Designing a minibinder for a Bacteriovoracales receiver domain

The target is a response regulator receiver domain protein from Bacteriovoracales, and the sequence used here may be just one domain of it. The binding site is a mostly helical surface where hydrophobic side chains lie among acidic and polar ones.

Target sequence: MPKDINNHILLVDTKVARRDTLASRFRMQGFTVDLANSGFQALSLIENTYYKSIILLDNFPDMGANETIDLIRSMVPKENLQIILVSRNSDHEEVMEAYALGVNEYLVYDEKIFIPLLEKVKSYKSPGVYQRHFLVENQLDDAQEMAKEIDKKSQP

Starting binder, 66 residues: MTLEELLIRKYMERFLEYLRENKNQKLPIDPEDVFRAIIRAVRRKVRRLRRRSRRGRGRRRRRDRR

Folding the sequences together gives this model.
């Protein structure tokens, strides 16, 4: 069997050469890797595809990594999608803010980032793809659950 | 204008600007999917904020853990 849904990851990086090198290395480890170069592209892909893990490298030109994380977490909870933020910033407050927004892991970038990235991706246990899109729609945090399902069908 | 409309417009404008700046590159995704993702995410975020704001009025009926 080719790698299943638990091996599908999204790599988001504005630096194309770095992104493609990391993607190649993950693919050699048996992962299916989709690519994006912006937070907006990442949102679109998450809308239509189940990912075990999303790796966000650096700040994006369209919106910052923290805004991207916040929007992703509005769509998919922490238990259903791993978000790893890779940043050159090691400031404790920035790390704490990223965790408060809902990242699973914060890694400080260096040239050997692939090894710790791979370790974090492998250690994360995903609940599976079947319920991903419905979990965002079916979070029971208001009194109008039926209206929520109707809202799910309302597209702009 | 509602907060929802303001946020959607903000992110849509950022996205349109991104598309213009990257006009020479074929994007690997459908722009309509990005529009839908933005709208859905903002709507859910605003709905959650409105529930938390209303808790000031309805704290007699709600739990602190929400």
């Amino acid at each position: 069997m080719p790698k299943d849904i638990n091996n599908h990851i999204l790599l988001v990086d504005t630096k194309v050469a770095r992104r493609d090198t990391l993607a190649s290395r993950f693919r050699m480890q048996g992962f299916t890797v989709d690519l994006a170069n912006s937070g907006f592209q990442a949102l679109s892909l998450i809308e239509n595809t189940y990912y075990k893990s999303i790796i966000l490298l650096d700040n994006f030109p369209d919106m910052g990594a923290n805004e991207t994380i916040d929007l992703i977490r509005s769509m998919v909870p922490k238990e259903n999608l791993q978000i790893i933020l890779v940043s050159r910033n090691s400031d404790h407050e920035e790390v704490m803010e990223a965790y408060a927004l809902g990242v699973n892991e914060y890694l400080v970038y260096d040239e050997k980032i692939f090894i710790p990235l791979l370790e974090k991706v492998k250690s994360y246990k995903s609940p599976g793809v079947y319920q991903r899109h419905f979990l965002v729609e079916n979070q029971l945090d208001d009194a109008q659950e039926m209206a929520k399902e109707i809202d799910k069908k309302s597209q702009p | 204008m509602t907060l929802e409309e303001l946020l959607i417009r903000k992110y849509m404008e950022r996205f349109l600007e991104y598309l213009r700046e990257n006009k020479n590159q074929k994007l690997p995704i459908d722009p309509e999917d990005v529009f839908r993702a933005i709208i859905r995410a903002v709507r859910r975020k605003v709905r959650r904020l409105r529930r938390r704001s209303r808790r000031g009025r309805g704290r007699r009926r709600r739990r602190d853990r929400r």

The binder meets the site with two helices and the loop between them. The helices cover the target's Phe40, Leu43, Leu71 and Met75 and form salt bridges to its Glu47, Glu67 and Asp70. All structures and binding outcomes here are computed predictions, and none comes from an experiment. In each round, a script makes replacements in the parent, the best design so far.

Round 1. The binder gets threonine in place of Ile39, a second-helix residue with no lasting contact to the target. The replacement is predicted to be neutral, and the parent stays. Threonine does not engage the target either, which probably explains the indifference.

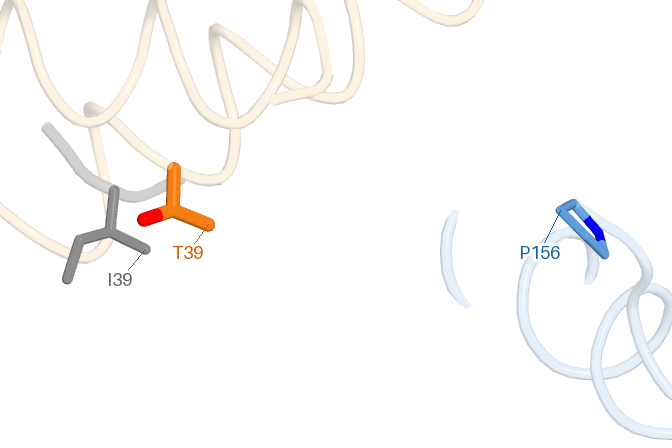
Threonine in place of binder Ile39, shown with target Pro156; old side chains are gray, new ones orange and target residues blue. Only one of the repeated predictions is pictured each time, with dashes for its possible hydrogen bonds; a bond that most other predictions lack is treated as absent in the text.

Round 2. The second helix takes lysine in place of Arg40 and methionine in place of Lys45. The old residues form salt bridges with target Glu47 and Asp70, respectively. Predicted affinity decreases, and the pair is dropped. The model can no longer place the binder reliably. Altering one salt bridge while removing another may be too much for this parent, but the effects cannot be separated.

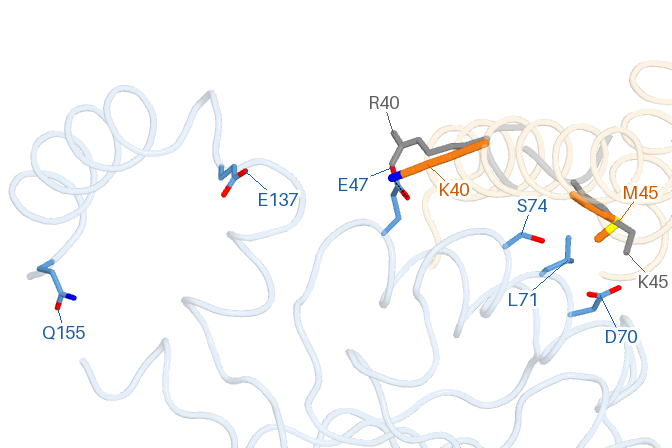
Lysine in place of binder Arg40 and methionine in place of Lys45, with target Glu47, Asp70, Leu71 and Ser74.

Round 3. Tyrosine goes in place of both Ala41 and Arg66 of the binder. The alanine, on the second helix, rests against target Leu71 and Met75, while the terminal arginine has no regular partner. The variant comes out behind in the prediction. Its binding position is uncertain, plausibly because an aromatic ring cannot fit where a methyl group sits.

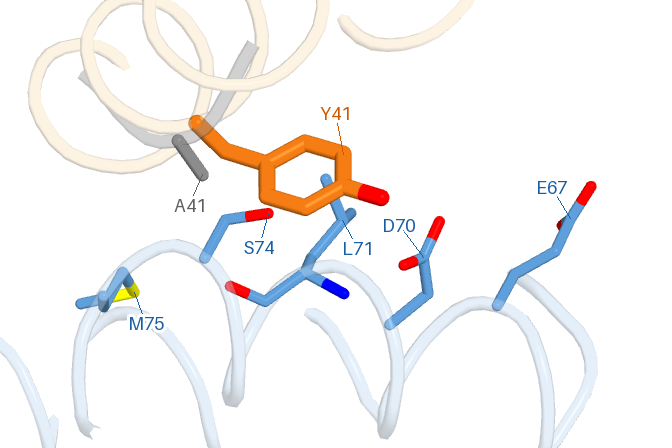
Tyrosine in place of binder Ala41, overlaid on the parent's pose, with target Leu71, Ser74 and Met75.

Round 4. This variant has tyrosine in place of Arg14 and leucine in place of Ala41. The first-helix arginine lies against target Phe40 and pairs with Glu67, and the alanine touches target Leu71 and Met75. By the model, the design is less likely to bind. No dependable arrangement emerges. Crowding by leucine could be responsible, though the tyrosine may contribute.

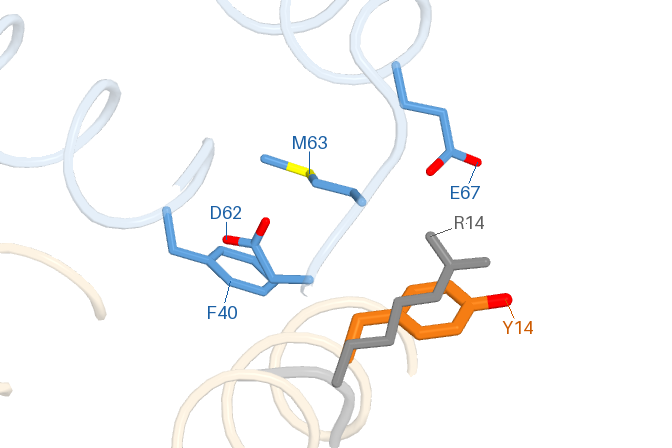
Tyrosine in place of binder Arg14, overlaid on the parent's pose, with target Phe40, Asp62, Met63 and Glu67.

Round 5. The second helix receives methionine in place of Arg36, which grazes target Glu47, and glutamine in place of Lys45, the partner of target Asp70. The pair is predicted to be deleterious, so the starting design remains the parent. The model finds no convincing placement, perhaps because two positive charges are lost beside an acidic surface.

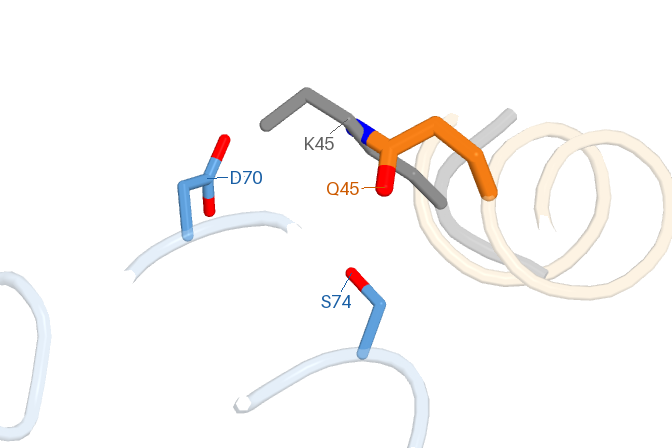
Glutamine in place of binder Lys45, overlaid on the parent's pose, with target Asp70 and Ser74.

Round 6. The binder gets glycine in place of Arg44, a second-helix residue that only brushes target Ser74. Predicted affinity increases sharply, and this becomes the parent. Glycine makes equally little contact, but the binder shifts. Its Tyr11 leaves target Met63 to lie against and hydrogen-bond with Glu67, and its Arg40 gains a hydrogen bond to the backbone of target Met75. Glycine usually destabilizes a helix, so the benefit may come from clearing away a long side chain and letting the binder seat better.

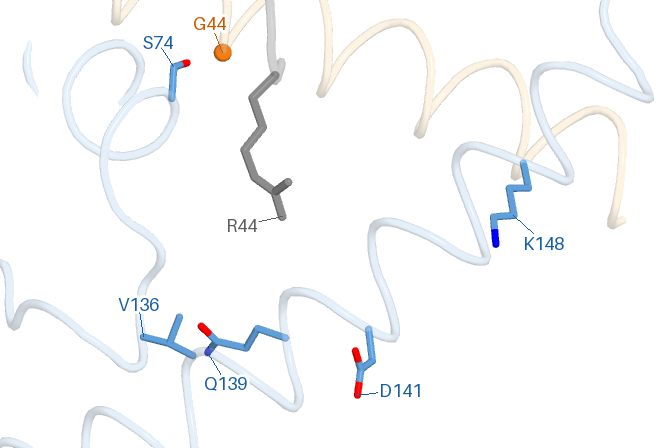
Glycine in place of binder Arg44, with target residues including Ser74 and Asp141.

Round 7. The replacements are methionine in place of binder Arg14, which contacts target Phe40 and Glu67, and glutamine in place of Arg63, unengaged in the binder's tail. Predicted affinity is about the same, and neither is kept. Methionine loses the salt bridge but touches target Phe40 and Met63, so added hydrophobic contact may offset the missing charge.

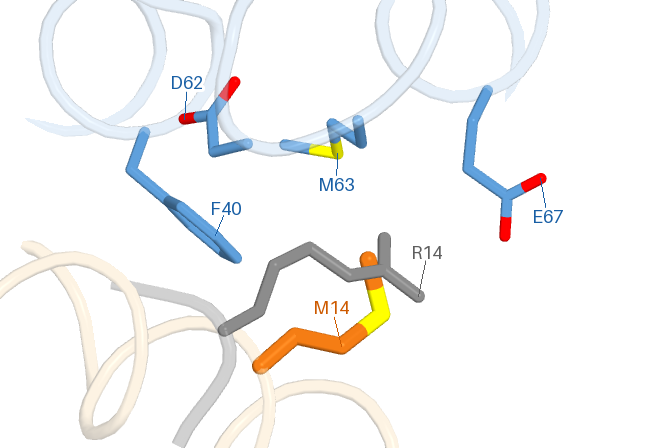
Methionine in place of binder Arg14, with target Phe40, Asp62, Met63 and Glu67.

Round 8. The binder takes threonine in place of Phe15, which meets target Phe40 from the first helix, and methionine in place of Ala41, beside target Leu71 and Met75. The variant comes out far behind in the prediction. It has no trustworthy docked position. Lost aromatic contact, extra bulk at a tight spot, or both could explain this.

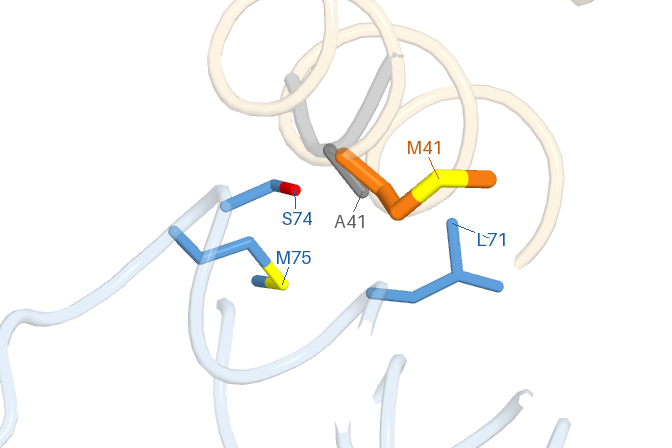
Methionine in place of binder Ala41, overlaid on the parent's pose, with target Leu71, Ser74 and Met75.

Round 9. Tyrosine goes in place of binder Phe15, the neighbor of target Phe40, and proline in place of Arg57, late in the second helix and without stable target contact. The pair is predicted to be neutral and is not carried forward. Tyrosine still meets target Phe40, suggesting that either ring serves. Binder Tyr18 and Asp33 lose contact with target Phe40 and Ser44, respectively, at no evident net cost.

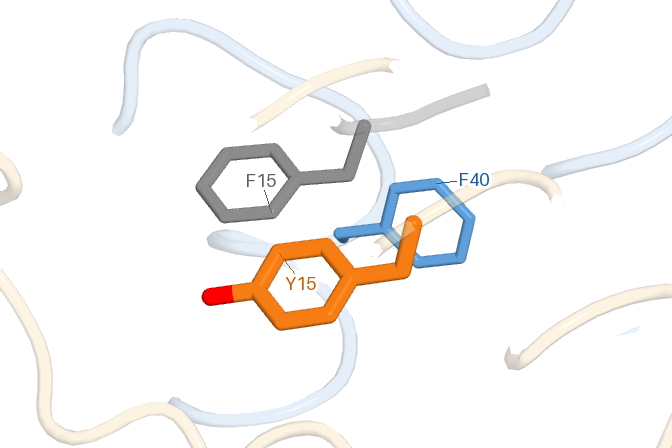
Tyrosine in place of binder Phe15, with target Phe40.

Round 10. The binder has leucine in place of Phe15, the ring lying against target Phe40. Predicted affinity decreases, and the parent stands. Leucine still reaches that residue, but binder Tyr18 loses touch with target Pro61. With no second replacement involved, this suggests that a flat ring supports the local packing better than a branched aliphatic chain.

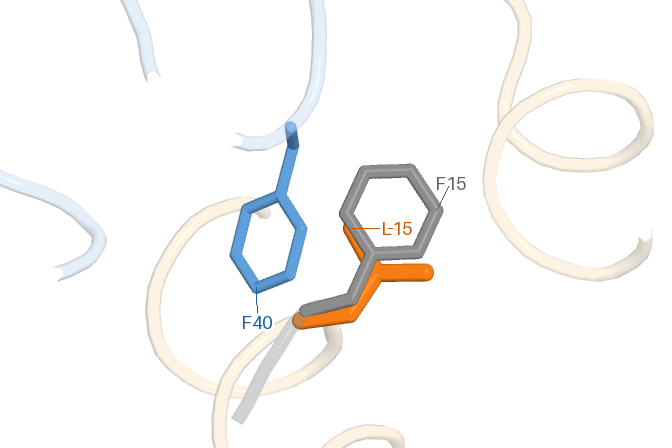
Leucine in place of binder Phe15, with target Phe40.

Round 11. The second helix gets threonine in place of Ile39, which lacks a target partner, and leucine in place of Lys45, which pairs with target Asp70. This design comes out ahead in the prediction and becomes the parent. The binder shifts, leaving leucine in light contact with target Asp70 and Ser74 and threonine still unengaged. Leucine is the likelier contributor, since threonine alone is neutral in round 1, but such slight contacts do not explain the gain. Rounds 2 and 5 also remove this lysine, though with different side chains, accompanying replacements and parent.

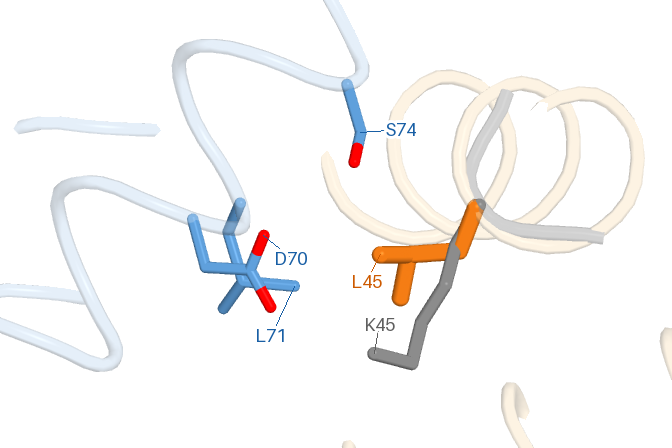
Leucine in place of binder Lys45, with the old binder overlaid on the new pose beside target Asp70, Leu71 and Ser74.

Round 12. Histidine goes in place of binder Tyr18, which covers target Ser38, Pro61 and Asp62, and asparagine in place of binder Arg47, which has no persistent contact. The variant is less likely to bind, by the model, and is set aside. Histidine retains target Pro61 and Asp62 but misses Ser38, so the smaller ring may span these loops less well. Target Ser74 also trades a hydrogen bond with binder Arg48 for one with the backbone of binder Ala41.

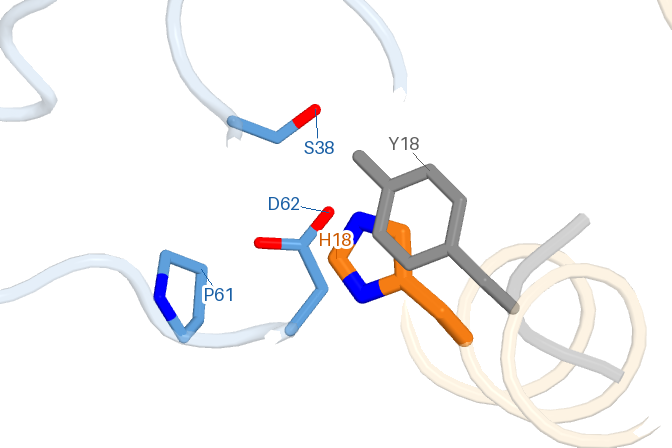
Histidine in place of binder Tyr18, with target Ser38, Pro61 and Asp62.

Round 13. The binder receives phenylalanine in place of Met12, a first-helix residue with no regular target contact, and histidine in place of Arg40. That arginine forms a salt bridge with target Glu47, lies against Met75 and hydrogen-bonds to its backbone. The pair is predicted to be beneficial, and both are kept. Histidine hydrogen-bonds to target Glu47 and nestles against it and Met75, while phenylalanine stays off the interface. The compact histidine may fit better, or phenylalanine may steady the binder's fold. Target Ser74 swaps partners just as in round 12, so that swap alone is a poor explanation.

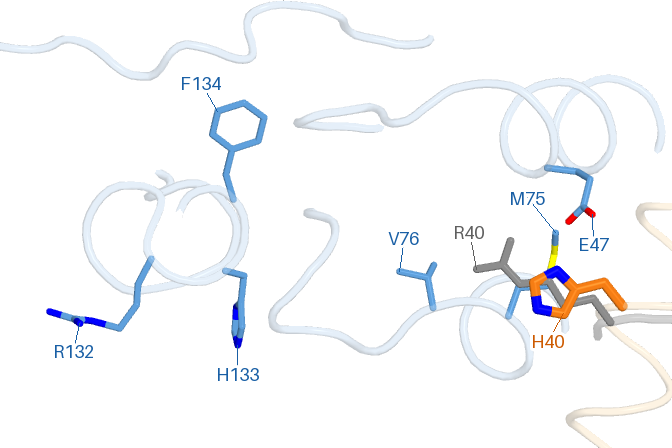
Histidine in place of binder Arg40, with target residues including Glu47, Met75 and Val76.

Round 14. The second helix takes isoleucine in place of Ala41 and serine in place of Gly44. The alanine touches target Leu71 and Met75, and its backbone hydrogen-bonds to Ser74, which the glycine skims. Predicted affinity decreases steeply, and the parent is retained. The model cannot settle on a complex. Both replacements add bulk, which may hold the helix away from the target.

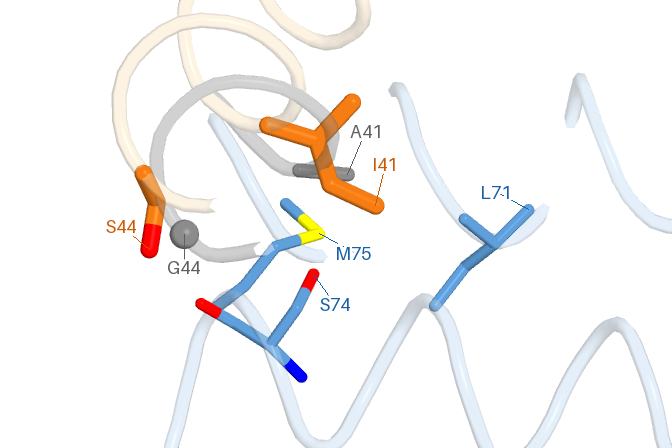
Isoleucine in place of binder Ala41 and serine in place of Gly44, overlaid on the parent's pose, with target Leu71, Ser74 and Met75.

Round 15. This variant has isoleucine in place of Phe15 and phenylalanine in place of Ile38, exchanging two side chains that both touch target Phe40. By the model, it is far less likely to bind. No reliable binding geometry remains. The composition is unchanged, so the location of each shape seems to matter more than total hydrophobicity.

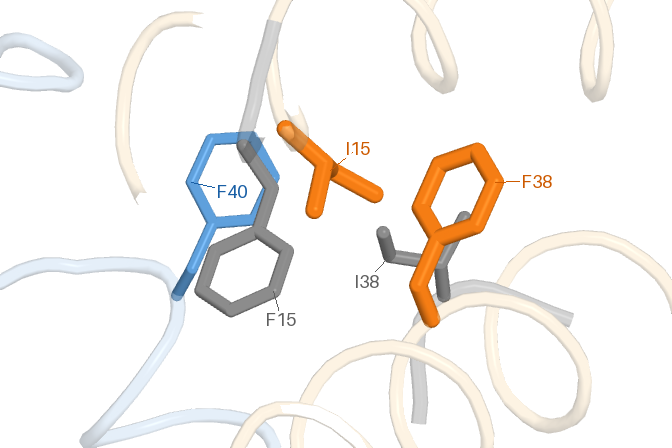
Isoleucine in place of binder Phe15 and phenylalanine in place of Ile38, overlaid on the parent's pose, with target Phe40.

Round 16. The binder gets aspartate in place of Arg14 and tyrosine in place of Arg48. The first arginine touches target Phe40, hydrogen-bonds to the Asp62 backbone and pairs with Glu67, while the second pairs with target Asp70. The combination is predicted to be strongly deleterious and is dropped. The binder's placement becomes uncertain, probably because both salt bridges go and a negative charge arrives beside acidic target residues.

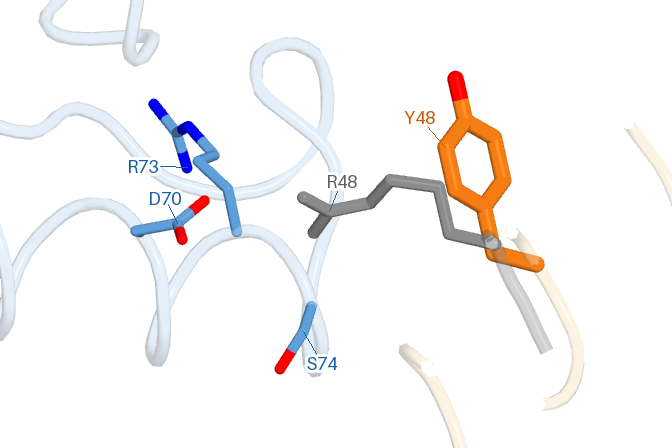
Tyrosine in place of binder Arg48, overlaid on the parent's pose, with target Asp70, Arg73 and Ser74.

The best design overall comes from round 13 and differs from the start by Phe12, Thr39, His40, Gly44 and Leu45. It comes out far ahead of the start in the prediction, with a confidently modelled interface.

Final sequence: MTLEELLIRKYFERFLEYLRENKNQKLPIDPEDVFRAITHAVRGLVRRLRRRSRRGRGRRRRRDRR

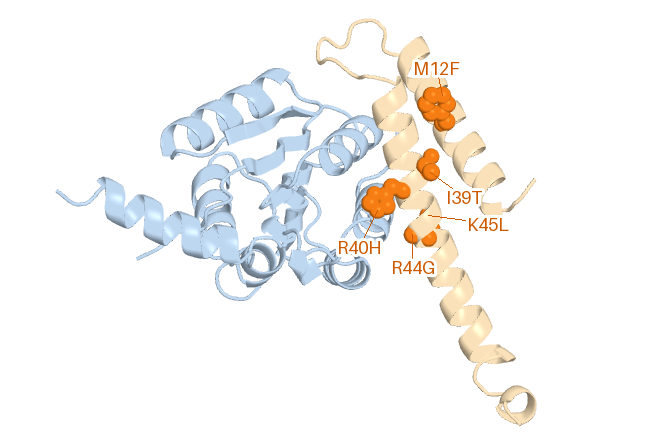
The final complex, with the target pale blue, the binder pale orange and side chains that differ from the start as orange spheres.

The predictions favor a binder that surrounds target Phe40, here with its Tyr11, Arg14, Phe15, Val34 and Ile38. Binder position 15 does best with an aromatic ring, either phenylalanine or tyrosine. Tyrosine appears to suit position 18, where it spans target Ser38, Pro61 and Asp62 and hydrogen-bonds to Asn37. The binder's loop, never varied, adds contacts around target Gln41.

Facing target Leu71, Ser74 and Met75, the predictions favor very small side chains on the second helix: alanine at 41 and glycine at 44. Histidine at 40 and leucine at 45 flank them, the leucine ending up against target Leu71 and Ser74, though neither is tested alone. Binder Arg14 and Arg48 complement target Glu67 and Asp70, and methionine also appears tolerated at 14.

The predictions argue against a nonaromatic residue at binder position 15, a return to arginine at 44, and anything larger than alanine at 41. The evidence at 41 is consistent but always comes from paired replacements. With the same caution about pairing, they also argue against a negative charge at binder position 14, next to the target's acidic rim.